The target is a type II toxin-antitoxin system RelE/ParE family toxin from a Planctomycetota bacterium.

Target sequence: MTTAYRLTPKAREGFHRIAFYVEERFGREVAERVVTDLENGFELLARNPDIGHRREDLTPDERVLFWSVGPTLIAYRSNPEWLEVLFVERGDIDWERLLTERLD

Starting minibinder sequence: MRRRYIIRWLESVIRALDSMSEPRASATLPGGYIVDLSDLADDMRFLGLDADEVDEDEAETDEEMVEALRRAARRNLERLRAAR

All structures here are models, and their effects on binding are predictions that no experiment has checked.

Trial 1 changes the binder from R to E at position 4 and Y to Q at position 33, which is expected to reduce affinity relative to the starting baseline. In the binder's first helix, E4 replaces a like-charge encounter with target R28 by a salt bridge, but lies near the negative target E23, so one repulsion may simply replace another. On the second strand, binder Q33 keeps the tyrosine's contacts with target Y5 and L7. Neither substitution is kept.

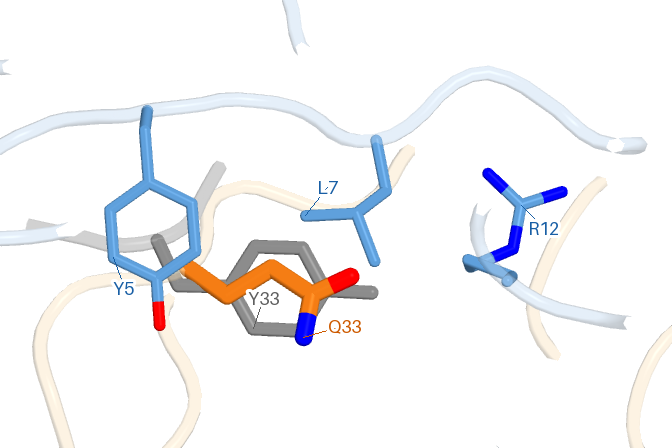
Y to Q at position 33 near target Y5, L7 and R12, with the old side chain gray, the new one orange and target residues blue. These views use one predicted model apiece and draw its polar contacts as dashes; some don't hold up in repeat predictions, and the text doesn't count them.

Trial 2, Y to F at position 5 and D to Q at position 43, is computed to be strongly unfavorable. In the baseline, binder Y5 hydrogen-bonds to target H16, and binder D43, in the second helix, forms a salt bridge with target R12. Losing the hydroxyl or the charge could matter, but the variant cannot be placed reliably on the target, and it is dropped.

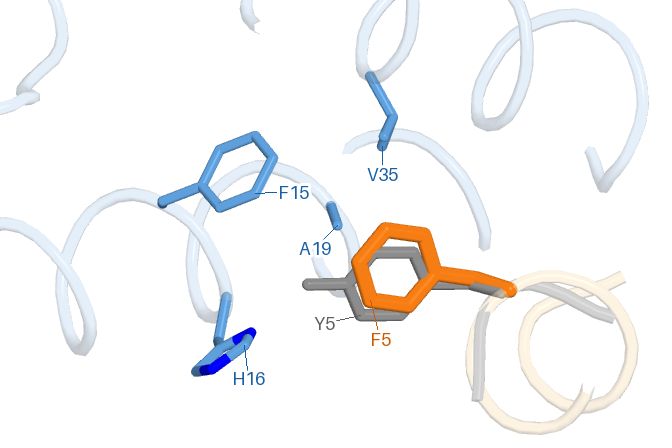
Y to F at position 5, overlaid on the baseline pose beside target F15, H16, A19 and V35.

Trial 3 combines Y to Q at position 33 with F to Y at position 46, leaving predicted affinity about the same. Binder Q33 still rests against target Y5 and L7, and binder Y46 covers target E13 and H16 as the phenylalanine does. The preserved contacts fit the neutral result, and the baseline stays.

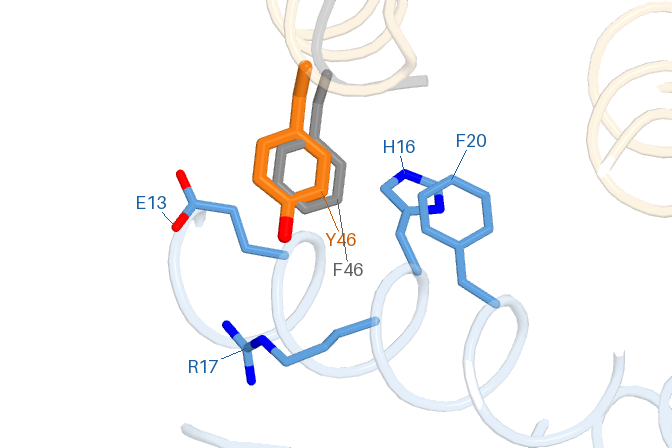
F to Y at position 46, with target E13, H16, R17 and F20.

In trial 4, L to V at position 29 and Y to F at position 33 are computed to be unfavorable. Binder L29, on the first strand, has no consistent target contact, so shortening it might disturb the binder's own packing. The pose is too uncertain to show whether binder F33 still meets target Y5 and L7. Both substitutions are discarded.

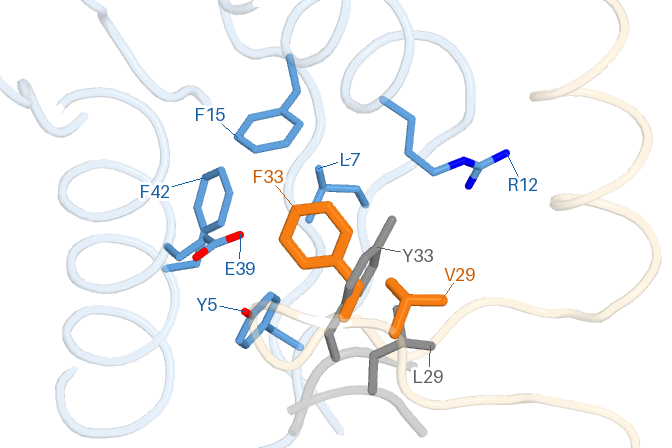
L to V at position 29 and Y to F at position 33, near target Y5, L7, F15 and F42.

Trial 5 introduces M to F at position 1 and P to W at position 30, and is expected to reduce affinity. Both original loop residues only graze the target. Binder F1 now lies against a patch including target A19, E23 and R28, while binder W30 hydrogen-bonds to target Y5 and touches target E39. These added contacts do not explain the loss, and the baseline stands.

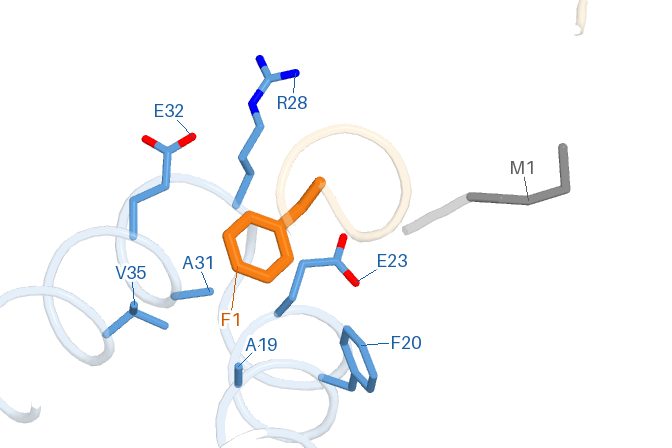
M to F at position 1, with the old binder overlaid on the new pose near target A19, E23 and R28.

Trial 6 pairs R to G at position 2 with F to Y at position 46, and is expected to enhance affinity. Binder R2 leans on target F20, whereas G2 only brushes target F20 and E23. Binder Y46 retains the contacts with target E13 and H16, and binder R4 gains a backbone hydrogen bond to target E23. Glycine's flexibility may let the first helix settle, although neither substitution is tested alone. Both enter the baseline.

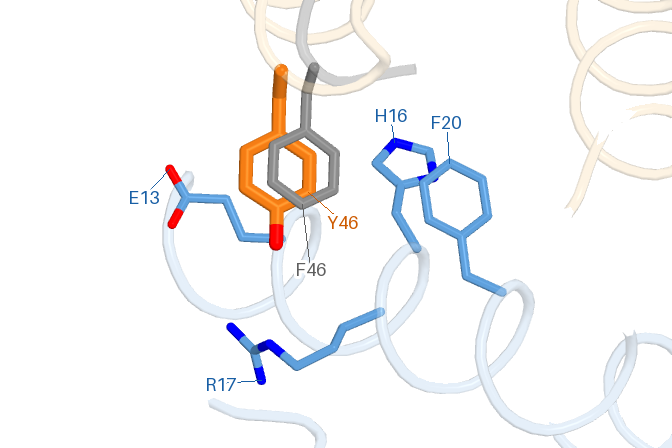
F to Y at position 46, beside target E13, H16, R17 and F20.

Trial 7 makes R to I at position 8 and Y to G at position 33, a pair expected to reduce affinity sharply. No dependable pose emerges. Binder R8 has no stable target partner in this baseline, while glycine at 33 removes the side chain lying on target Y5 and L7 and may loosen the strand. The pair is set aside.

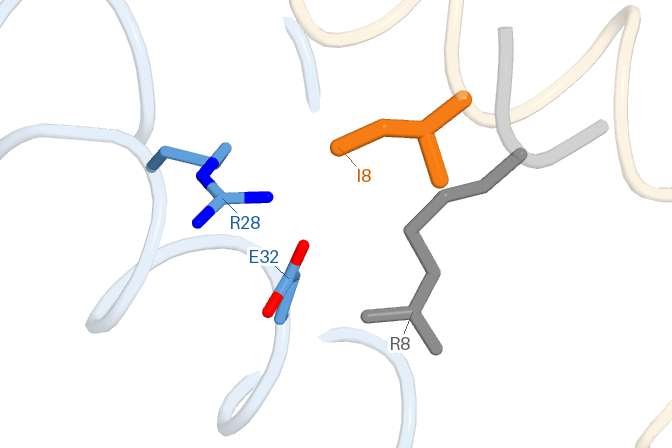
R to I at position 8, with target R28 and E32.

In trial 8, Y to R at position 5 and M to W at position 65 are computed to be unfavorable. Binder Y5 nestles among target H16, A19, F20 and V35, but R5 makes no lasting contact and the binder adopts a different pose. Position 65, in the third helix, lacks a regular target contact either way. Arginine plausibly suits that largely nonpolar patch poorly, and the baseline is retained.

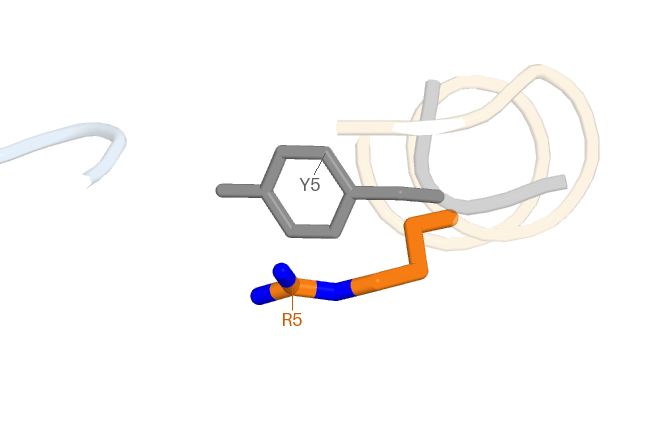
Y to R at position 5, with the old binder overlaid on the new pose and no target residue near enough to draw.

Trial 9 returns to R to E at position 4 and Y to Q at position 33, and this time the pair is computed to be favorable. Binder E4 keeps the backbone hydrogen bond to target E23 and the packing against target E23 and R28, while removing the like charge beside the latter. Binder Q33 preserves its strand's contacts. Both substitutions are carried forward. The contrast with trial 1 suggests that the value of a charge reversal depends on how the surrounding helix sits.

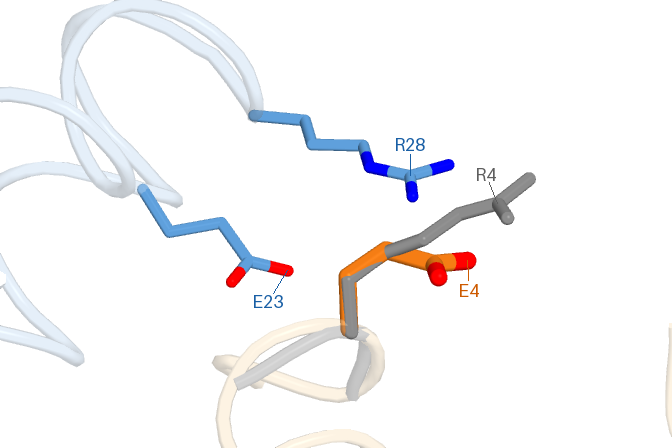
R to E at position 4, with target E23 and R28.

Trial 10 tests G to R at position 2 and G to W at position 32, which are expected to reduce affinity greatly. Binder R2 regains target F20, and binder W32 reaches target R12, F15 and H16 but loses the glycine's backbone pairing with target Y5. Binder R3 and E4 also lose their backbone hydrogen bonds to target E23. New contacts from binder R8 and G31 apparently cannot compensate, and the variant is rejected.

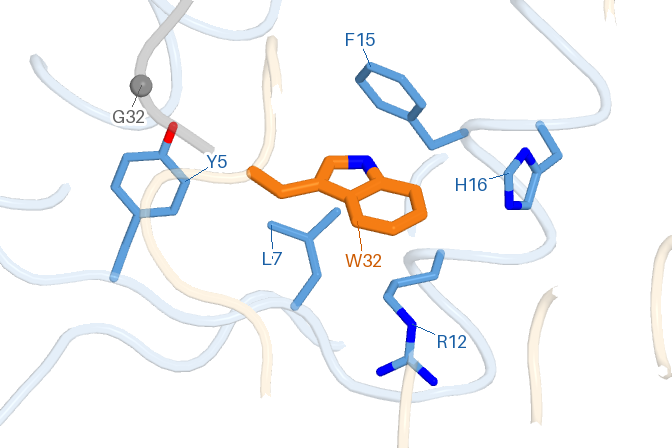
G to W at position 32, with the old binder overlaid on the new pose near target Y5, R12, F15 and H16.

For trial 11, I to A at position 6 and E to P at position 56 are expected to enhance affinity. Binder A6 gives up the isoleucine's contact with target F20, and loop position 56 has no persistent target contact before or after, so contacts do not account for the gain. Alanine may favor the helix, or proline may stiffen the loop. Both join the baseline.

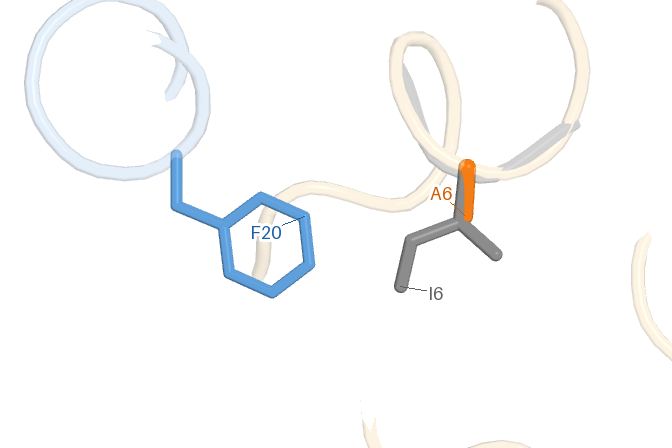
I to A at position 6, beside target F20.

Trial 12, S to D at position 26 and E to D at position 53, is computed to be roughly neutral. On the first strand, binder D26 turns a glancing contact with target R6 into a salt bridge, while loop position 53 remains unengaged. The cost of removing water from the charges may offset their attraction. Neither substitution is adopted.

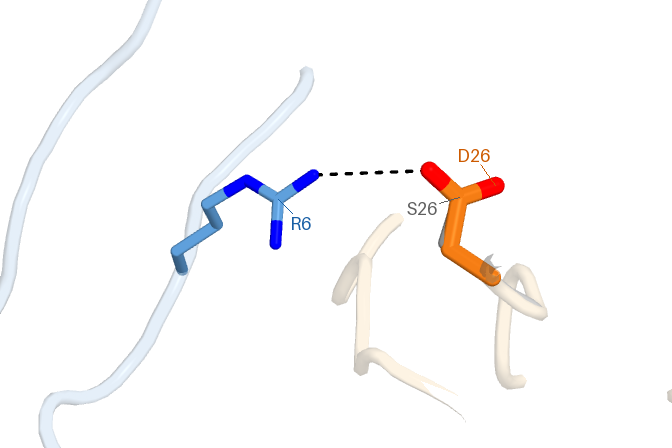
S to D at position 26, beside target R6.

Trial 13 applies G to A at both position 2 and position 32, and the result is computed to be unfavorable. Binder A2 meets target F20 and E23, binder M1 and A2 gain backbone hydrogen bonds to target E24, and binder A32 stays paired with target Y5. The contacts offer no clear cause, though either site may need a backbone shape that glycine adopts more easily. Both glycines stay.

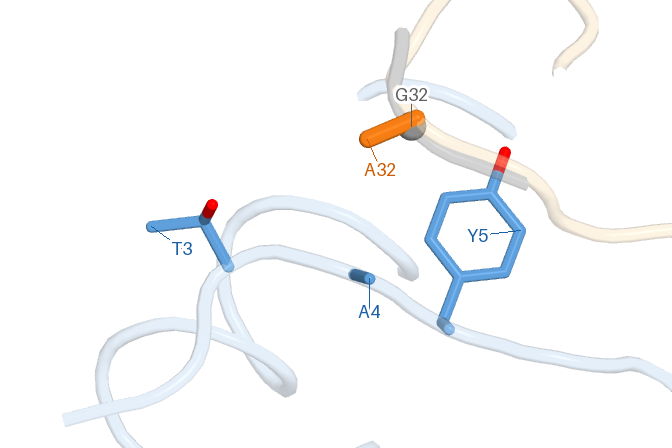
G to A at position 32, with target T3, A4 and Y5.

In trial 14, Y to R at position 5 and Q to F at position 33 are computed to be highly unfavorable. Binder R5 leaves the tyrosine's patch for a hydrogen bond with target T36 and a salt bridge with target E39, while binder F33 still touches target Y5 and L7. The pose shifts, and despite new hydrogen bonds elsewhere, binder R3 and E4 lose theirs to target E23. Arginine again seems to displace the helix, and the baseline holds.

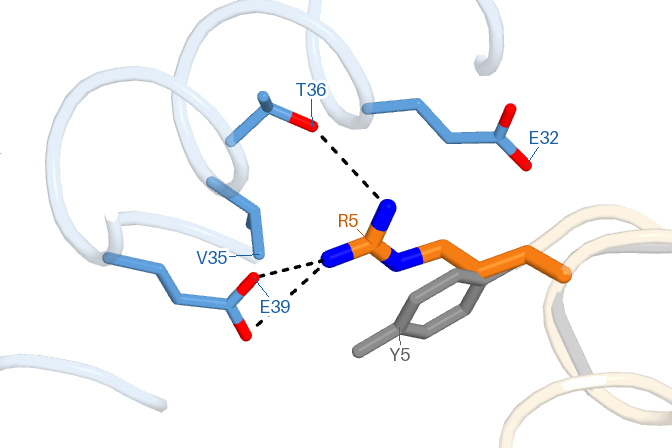
Y to R at position 5, with the old binder overlaid on the new pose near target E32, V35, T36 and E39.

Trial 15 brings R to W at position 3 and R to I at position 8, and is expected to reduce affinity substantially. In this baseline, binder R3 makes a backbone hydrogen bond to target E23, and binder R8 forms a salt bridge with target E39. The variant has no trustworthy pose, but removing positive charges beside an acidic surface is a plausible cause. Both arginines remain.

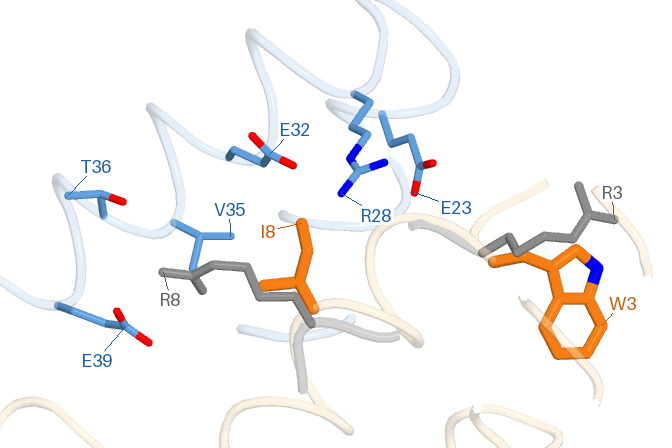
R to W at position 3 and R to I at position 8, near target E23, R28, E32 and E39.

Trial 16 makes E to H at position 4 and Y to F at position 5, with little change in expected affinity. Binder H4 keeps the glutamate's contacts. Binder F5 loses the hydrogen bond to target H16 but preserves the ring's packing, suggesting that the ring matters more than the hydroxyl. That points tentatively to the loss of binder D43 in trial 2, although the backgrounds differ. The baseline is unchanged.

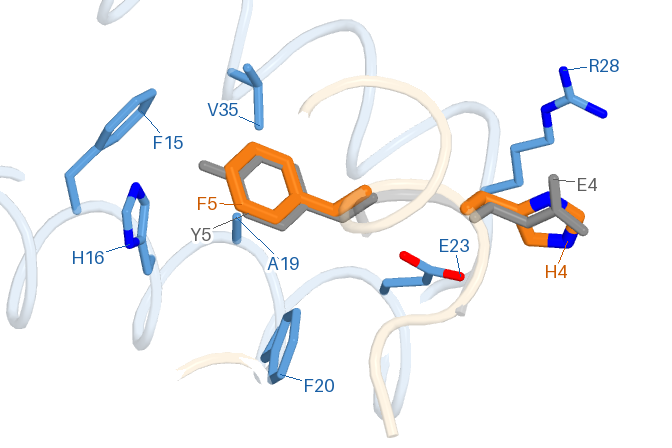
E to H at position 4 and Y to F at position 5, with target H16, A19, F20, E23, R28 and V35.

The best design is the baseline from trial 11, which has a confidently modeled interface and is expected to bind far better than the start. It carries R to G at position 2, R to E at position 4, I to A at position 6, Y to Q at position 33, F to Y at position 46 and E to P at position 56.

Final sequence: MGREYAIRWLESVIRALDSMSEPRASATLPGGQIVDLSDLADDMRYLGLDADEVDPDEAETDEEMVEALRRAARRNLERLRAAR

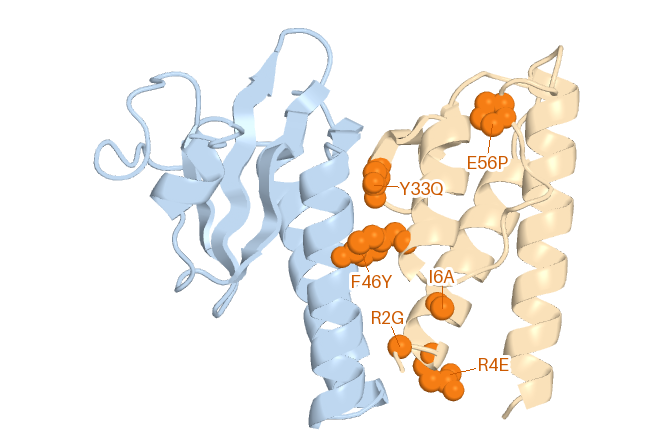
The final complex, with the target pale blue, the binder pale orange and side chains that differ from the start as orange spheres.

Against this target, the predictions favor a binder that engages through two helices and a strand. The first helix wants an aromatic ring at position 5 against target H16, A19, F20 and V35, with binder W9 also on target H16. Backbone hydrogen bonds from positions 3 to 5 hold target E23, and binder R8 pairs with target E39. The favored setting has glycine at 2, alanine at 6, and glutamate or histidine at 4 beside target R28.

On the strand, the models favor binder G32 and I34 pairing with the backbone of target Y5, a side chain such as glutamine at 33 covering target Y5 and L7, and binder D36 bridging to target R6. The second helix offers acidic residues at 39 and 43 to target R12, an aromatic ring at 46 to target E13 and H16, and leucine at 47 to target H16 and F20.

Although the substitutions come in pairs, the predictions argue against arginine at 5, isoleucine at 8, replacing glycine at 32, stripping the side chain at 33 and neutralizing position 43. They favor preserving the pose and its backbone hydrogen bonds over simply adding bulk or contacts.